A binder at this site on an Actinomycetes thioredoxin family protein has to satisfy two kinds of chemistry at once. A helix and a neighbouring loop present a small nonpolar patch surrounded by charged side chains, while an adjacent strand offers backbone groups for hydrogen bonding.

Target sequence: MDVEVRYIQGCPSVTVTRERLALALDAVGHPDTDVRLRLVRSVEEAQELGFVGSPTVLVDGTDLFATTEAAIGLSCRLYRDGAAVSGSPSVEQLTDALAERLRTG

Starting nanobody: EVQLVESGGGVVQPGGSLRLSCAASGFTFGYGNTAWYRQAAGIERELIASIIFHRVKMYVDSVKGRFTISRDNSENTMYLQMNSLRAEDTGLYYCARARGSSLDAEYWGQGTLVTVSS

Backbone model:
Amino acid sequence: MDVEVRYIQGCPSVTVTRERLALALDAVGHPDTDVRLRLVRSVEEAQELGFVGSPTVLVDGTDLFATTEAAIGLSCRLYRDGAAVSGSPSVEQLTDALAERLRTG
Amino acid sequence: EVQLVESGGGVVQPGGSLRLSCAASGFTFGYGNTAWYRQAAGIERELIASIIFHRVKMYVDSVKGRFTISRDNSENTMYLQMNSLRAEDTGLYYCARARGSSLDAEYWGQGTLVTVSS
């Protein structure tokens, strides 16, 4: 399982997402997964990657929370959990998404 | 008193390897978030590798597959194994302990210099 976090400088939620991702990986029984951190440095790189905001968590090259509505760019991403909006997925959202990916993969 | 002491830096040719050590005293690495940073001349310190909650390892893309972070609990020492070194890896390497965030490093060492040149 190849796990990557893409981010930009200046999004305060990147640190909390790394911590939440570590908890979620442990919760799904994959705590020894080495995570790749990729700094997206330019609009050109964002376009090449299809980067829809910081942070983005990918598993095996696919955005864990893919959506057709997000714009490509160097911006901070928002995640919805019911009525709540945050700059990071919750631990529960990450755990559930990882578990689903592991069942289908 | 909390101290972190880096060692193992030196001059190496491109393609070479080095192993950095970070010895801690005054606390146990055990369950703390720990990391290696590097600083090239004229650039801010950048995170390169971390251990989160004593188990999950995270690497920036430029070093993934070449560098390995690890910890030896019996020696209270963290390591950075650096393989396939490139000129752009030249810099001052710091180990750090963060208070739940790698960007908010609480304790730093003095750094150990790595120079990659032919």

All structures and outcomes here are computed predictions, with no measurement of binding behind them. Residues are numbered sequentially along each chain, not by an antibody scheme.

In the starting design, CDR2 lies against the target's Ala22, Leu23 and Pro31, and binder residues Lys57, Tyr59 and Asp61 pair their backbones with target Val35 and Leu37. Each mutant is compared with the parent sequence, meaning the best design up to that point.

## Mutant 1: I52V and V56M

In CDR2, Ile52 rests on target Ala22, and Val56 on Ala22 and Pro31. With I52V and V56M, the modelled complex seems much more loosely bound. No reliable pose emerges. Methionine may be too long for valine's place, but the two edits cannot be separated here.

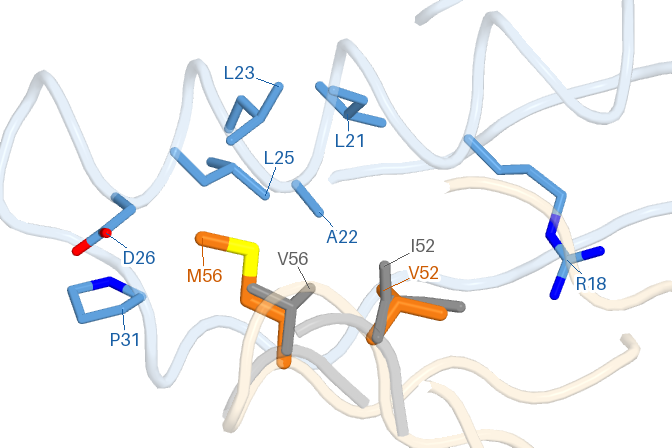
I52V and V56M are overlaid on the parent pose near target Ala22 and Pro31, with old side chains gray, new ones orange and target residues blue. Only one of the repeated predictions is pictured each time, with dashes for its possible hydrogen bonds; a bond that most other predictions lack is treated as absent in the text.

## Mutant 2: V56T

V56T swaps a methyl for a hydroxyl in the side chain touching target Ala22 and Pro31. When it is modelled, the complex is strongly destabilized, and the binder's placement is uncertain. A hydroxyl on this nonpolar patch is probably costly unless it finds a hydrogen-bond partner.

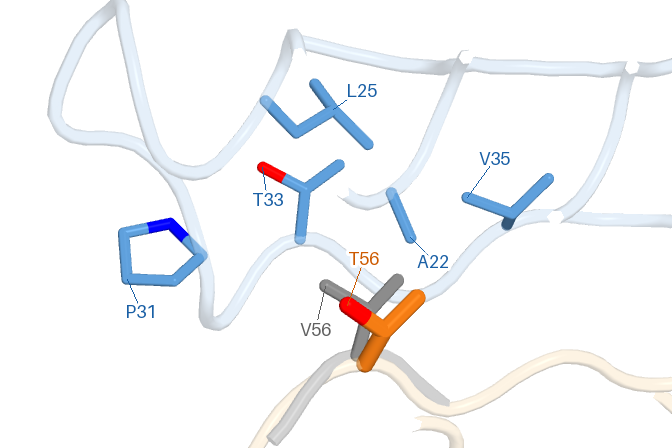
V56T is overlaid on the parent pose beside target Ala22, Leu25 and Pro31.

## Mutant 3: F53N and G100R

Phe53 in CDR2 covers target Ala22 and Leu23, whereas Gly100 in CDR3 has no consistent contact. Grafting F53N and G100R onto the parent sequence loosens its predicted grip. Without a dependable pose, the loss of the ring cannot be distinguished from the arrival of a bulky cation in CDR3.

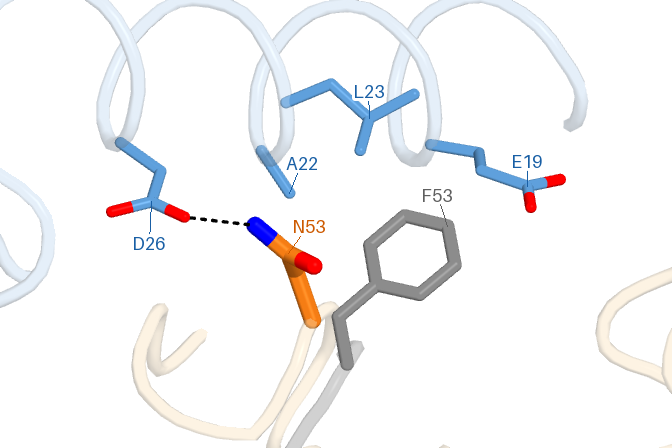
F53N is shown with target Glu19, Ala22, Leu23 and Asp26.

## Mutant 4: R55W

R55W replaces a CDR2 arginine that leans on target Pro31. Under this variant, interaction is expected to be strongly disfavoured. Its contacts are unresolved, but a rigid, neutral indole may suit the surroundings of target Asp26 and Asp32 less well than a flexible cation.

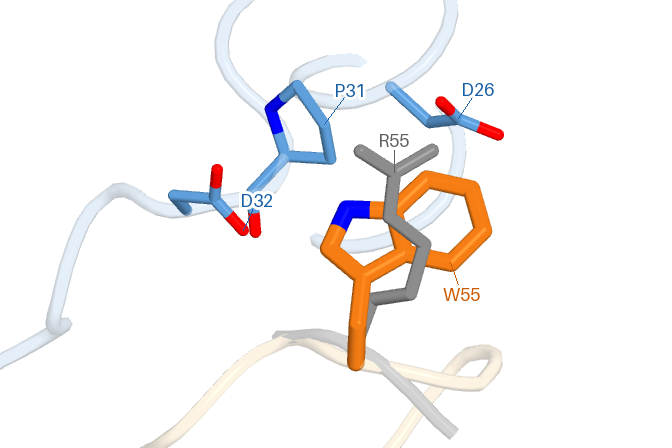
R55W is overlaid on the parent pose near target Asp26, Pro31 and Asp32.

## Mutant 5: R99S

Arg99 in CDR3 makes no lasting contact with the target. Introducing R99S gives a large improvement in predicted binding, and the edit is carried forward. Ser99 also lacks a steady partner, so direct contacts do not explain the gain. A small, neutral residue may let the loop settle differently.

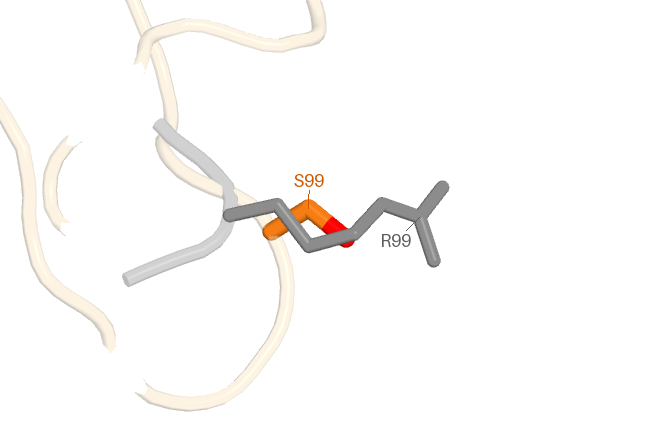
R99S is shown with no target residue near enough to draw.

## Mutant 6: I52V and F53N

Binder Ile52 now touches target Arg18 and Ala22, and Phe53 still covers Ala22 and Leu23. With I52V and F53N, the modelled complex seems more tightly bound, and both edits join the parent sequence. Val52 retains only Ala22, while Asn53 keeps both of the ring's contacts. Smaller side chains may fit the helix more comfortably. Each edit previously appeared in a losing pair, so partner edits or background seem to matter.

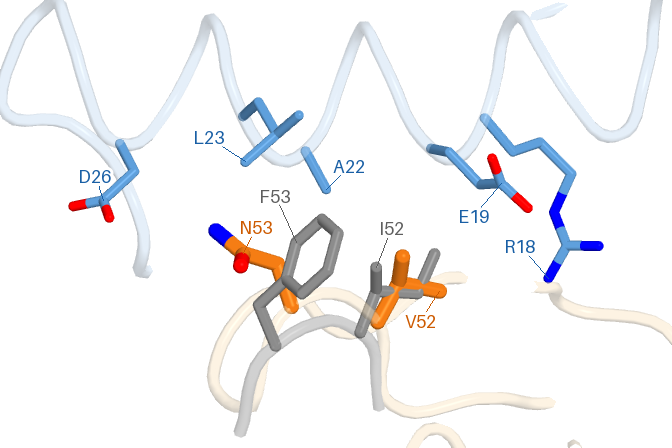
I52V and F53N are shown against target Arg18, Ala22 and Leu23.

## Mutant 7: V56T

V56T is applied to the updated parent sequence, where Val56 still meets target Ala22 and Pro31. When it is modelled, the complex is greatly destabilized. No trustworthy pose results, and an unsatisfied hydroxyl remains a plausible cause.

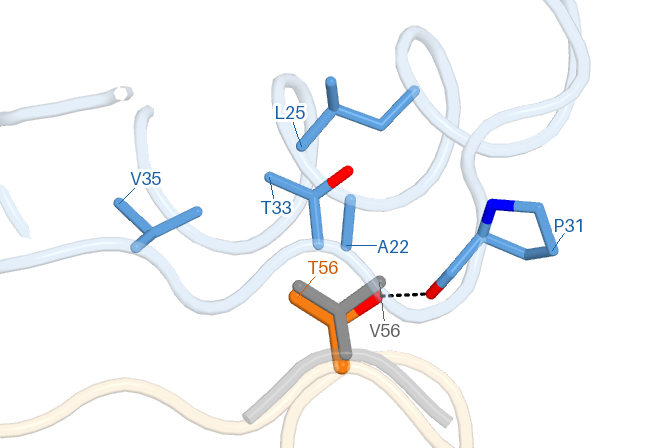
V56T is shown among target Ala22, Pro31 and Val35.

## Mutant 8: R55I and D104Q

Binder Arg55 now forms a salt bridge with target Asp32 besides touching Pro31, and Asp104 in CDR3 grazes target Thr15. Grafting on R55I and D104Q sharply loosens the predicted grip and leaves the pose uncertain. Isoleucine cannot form the salt bridge, a likely cost, although D104Q may contribute.

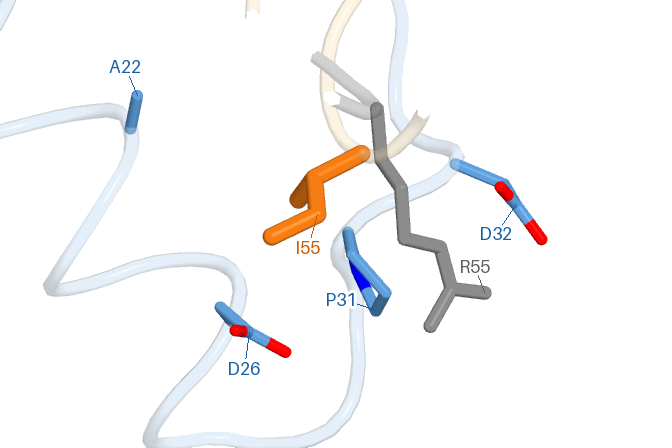
R55I is overlaid on the parent pose near target Pro31 and Asp32.

## Mutant 9: T28S

T28S removes a methyl from a CDR1 residue with no regular target contact. Under this variant, interaction is predicted to be disfavoured. Ser28 has no regular contact either, leaving the decline unexplained.

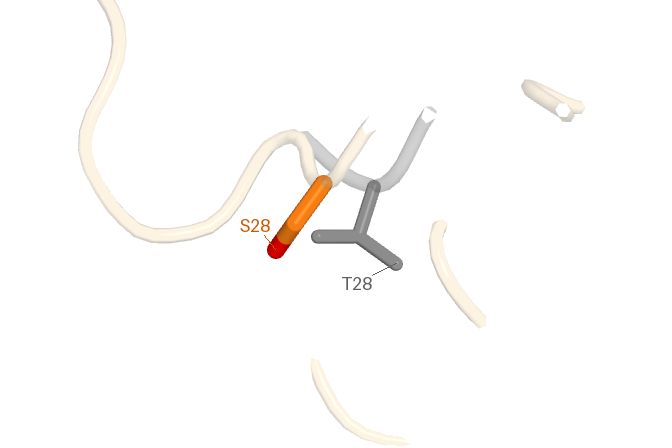
T28S is shown with no target residue within drawing range.

## Mutant 10: Y31D and S102G

Tyr31 in CDR1 has no stable contact, and Ser102 in CDR3 brushes target Glu19. Introducing Y31D and S102G improves computed binding, and both are kept. Asp31 remains unengaged and Gly102 still brushes Glu19, but binder Met58 gains contact with target Ala22. The pair may act indirectly by adjusting how the binder sits on the helix.

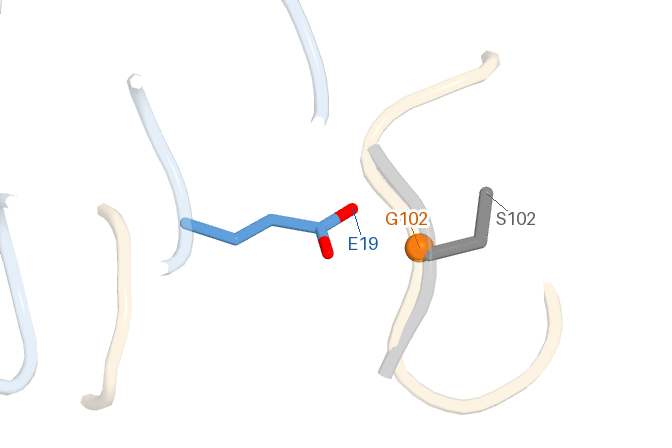
S102G is shown beside target Glu19.

## Mutant 11: H54Q and G102S

His54 in CDR2 has no persistent partner, and binder Gly102 lightly meets target Glu19. With H54Q and the reversion G102S, the modelled complex seems more loosely bound. Contacts at both positions are unchanged. A preference for flexible glycine would fit this mutant and the previous one, but neither isolates it.

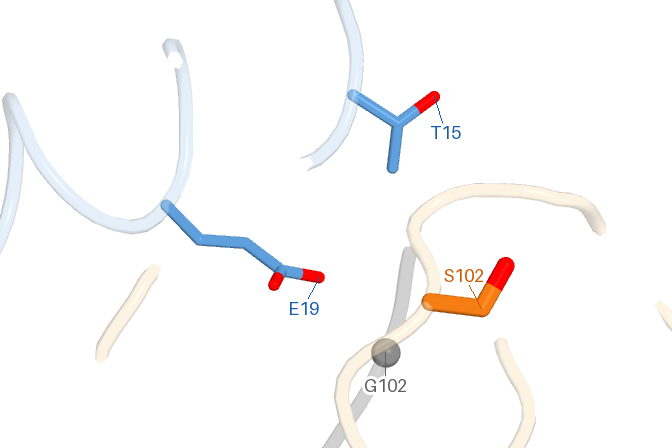
G102S is shown with target Thr15 and Glu19.

## Mutant 12: V56T and S101G

Binder Val56 spans target Ala22 and Pro31, while Ser101 in CDR3 skims Glu19. When V56T and S101G are modelled, the complex is strongly destabilized. Thr56 loses Pro31, and binder Met58 and Lys64 lose target Ala22 and Val35, respectively. The Gly101 backbone hydrogen-bonds to target Arg18, and binder Val52 and Leu103 reach Glu19 and Val14, but these gains apparently do not offset the disturbed packing.

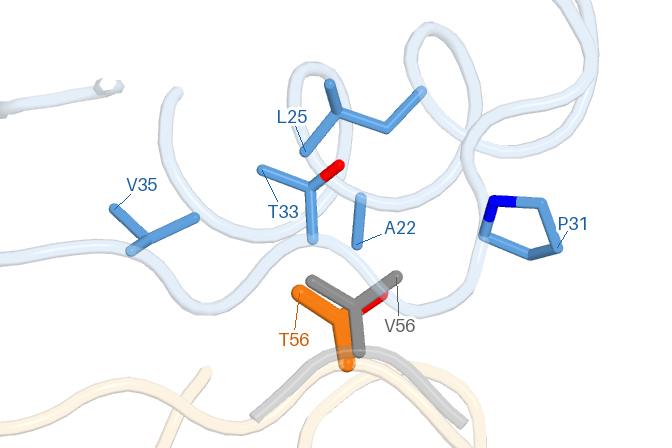
V56T is shown near target Ala22, Pro31 and Val35.

## Mutant 13: S101G

S101G alone removes the side chain that skims target Glu19. Grafting it onto the parent sequence loosens the predicted grip. Gly101 has only glancing contact with target Thr15, Arg18 and Glu19. Binder Leu103 loses its packing and backbone hydrogen bond with Glu19, and Asn53 loses Ala22, suggesting that serine helps keep CDR3 in position.

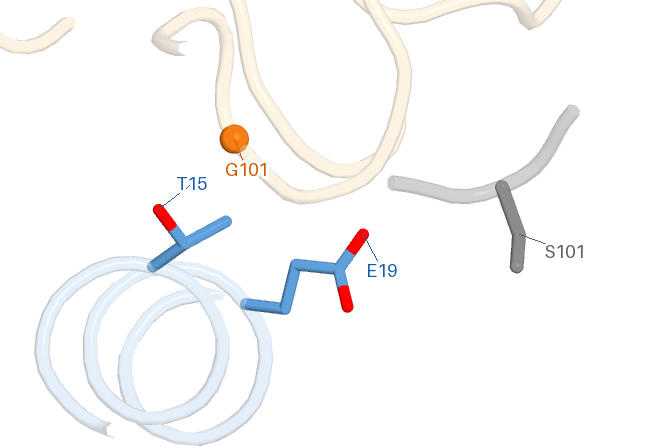
S101G is shown near target Thr15 and Glu19, with the parent binder overlaid on the new pose.

## Mutant 14: R55Y and G102A

Binder Arg55 engages target Pro31 and Asp32, and Gly102 just reaches Glu19. Under the R55Y and G102A variant, interaction is expected to be heavily disfavoured. The binder cannot be placed reliably. G102A may play a part, but tyrosine, like tryptophan and isoleucine, removes the positive charge facing Asp32.

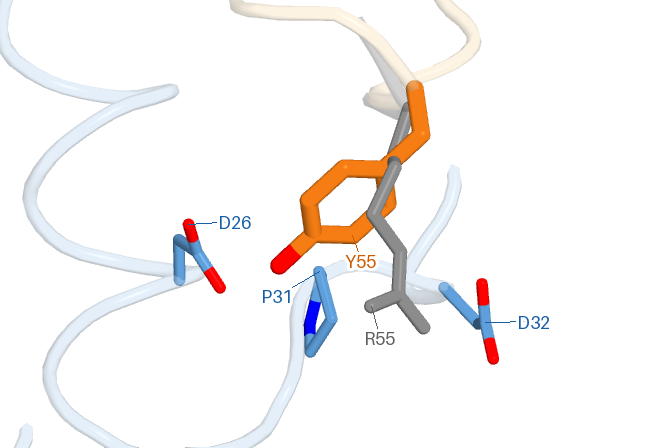
R55Y is overlaid on the parent pose beside target Asp26, Pro31 and Asp32.

## Mutant 15: V56T and E106D

Binder Val56 sits on target Ala22 and Pro31, while Glu106 in CDR3 has no sustained contact. Introducing V56T and E106D brings a decline in predicted binding. Asp106 remains unengaged, Thr56 loses Pro31, Met58 leaves Ala22, and the hydrogen bond from binder Leu103 to target Glu19 disappears. Reduced coverage of the nonpolar patch may contribute.

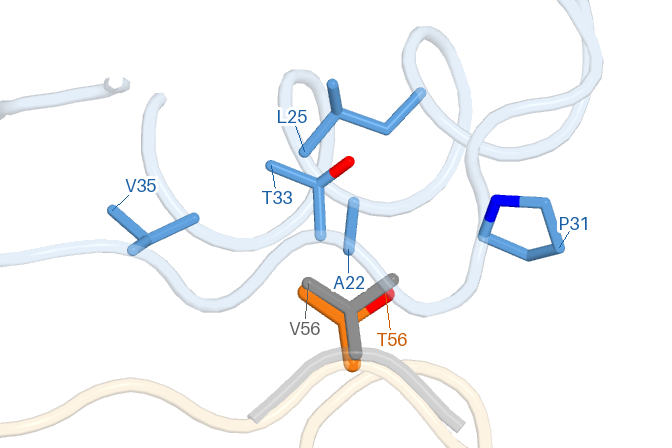
V56T is shown with target Ala22, Leu25 and Pro31.

## Mutant 16: N53I and S101D

Binder Asn53 lies on target Ala22 and Leu23, and Ser101 grazes Glu19. With N53I and S101D, the modelled complex seems far more loosely bound. Ile53 adds contact with Glu19 and Asp101 brushes Thr15 and Glu19, but binder Leu103 loses both its packing and its hydrogen bond there. Repulsion between Asp101 and Glu19, or crowding by isoleucine, could be responsible.

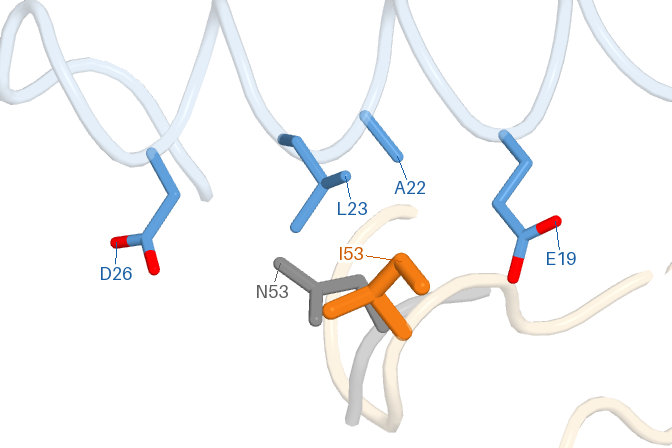
N53I is shown against target Glu19, Ala22 and Leu23.

## Mutant 17: V56T

V56T is made alone in the current parent sequence, where valine contacts target Ala22 and Pro31. When it is modelled, the complex is essentially unaffected, and the edit is not adopted. Thr56 keeps Ala22 and exchanges packing on Pro31 for hydrogen bonds to that residue's backbone, through both its own backbone and its side chain. These bonds may repay the cost of the hydroxyl in this background.

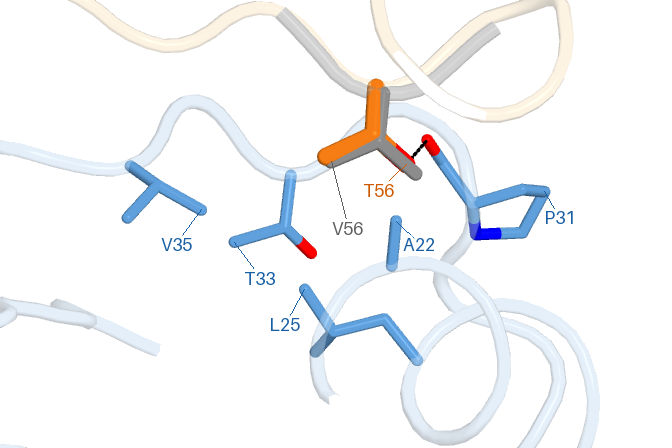
V56T is shown beside target Ala22, Pro31 and Thr33.

## Mutant 18: V56T and A98S

Ala98 in CDR3 has no steady partner, whereas Val56 touches target Ala22 and Pro31. Grafting on V56T and A98S loosens the predicted grip. Ser98 stays unengaged, and Thr56 holds only Ala22, without the hydrogen bonds to Pro31. Binder Met58, Asp61 and Lys64 lose packing on target Ala22, Arg36 and Asp34, respectively, and Asp61 approaches the like-charged target Glu4. These costs seem to outweigh a new salt bridge from binder Glu46 to target Arg41 and contact between Val52 and Glu19. Since V56T alone is neutral here, A98S or the combination is implicated.

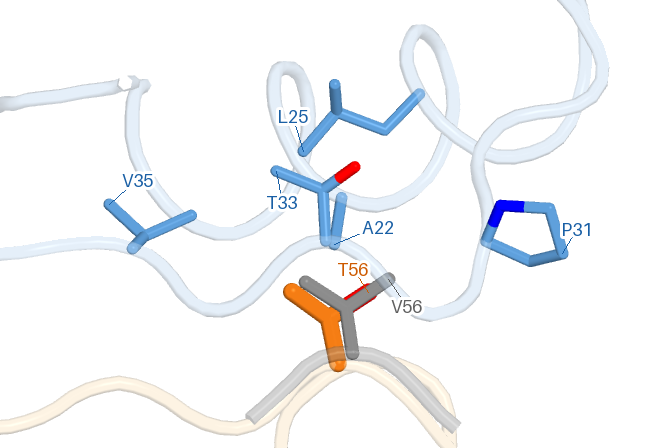
V56T is shown among target Ala22, Leu25, Pro31 and Val35.

## The resulting design and what the target favours

The best design is mutant 10, which carries Y31D, I52V, F53N, R99S and S102G. Its interface is confidently modelled, and its predicted binding is far better than that of the starting design.

Final sequence: EVQLVESGGGVVQPGGSLRLSCAASGFTFGDGNTAWYRQAAGIERELIASIVNHRVKMYVDSVKGRFTISRDNSENTMYLQMNSLRAEDTGLYYCARASGSGLDAEYWGQGTLVTVSS

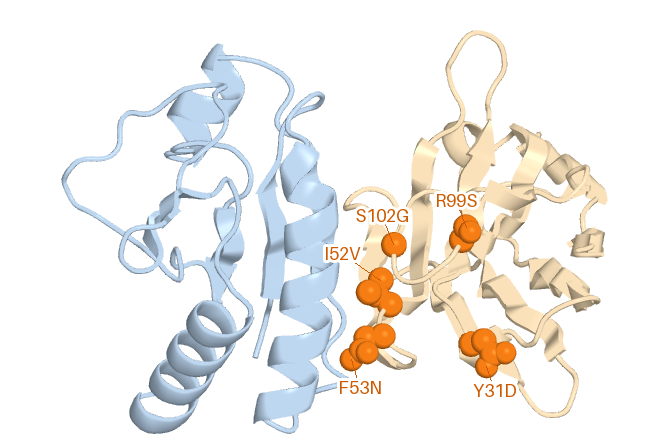
The final complex is shown with the target pale blue, the binder pale orange and side chains that differ from the start as orange spheres.

The predictions favour an interface carried by CDR2 and the adjoining framework. Binder Lys57, Tyr59 and Asp61 pair with the target strand, Asp61 forms a salt bridge with target Arg36, Ser50 hydrogen-bonds to target Arg18, and Met58 lays a nonpolar side chain across helix and strand. These positions are not varied, so their alternatives are unknown. Over target Ala22, Leu23 and Pro31, compact residues are favoured: Val52 with Asn53, and Val56. Position 55 appears to need a long, positive side chain facing target Asp32.

In CDR3, the models favour serine at 99 and 101, with Leu103 held against target Glu19. Gly102 is favoured together with Asp31 in CDR1. The predictions argue against aromatic or aliphatic replacements for Arg55, glycine and possibly aspartate at 101, and threonine at 56, which at best breaks even. Positions without steady contacts also deserve care, since R99S greatly improves predicted binding while T28S weakens it.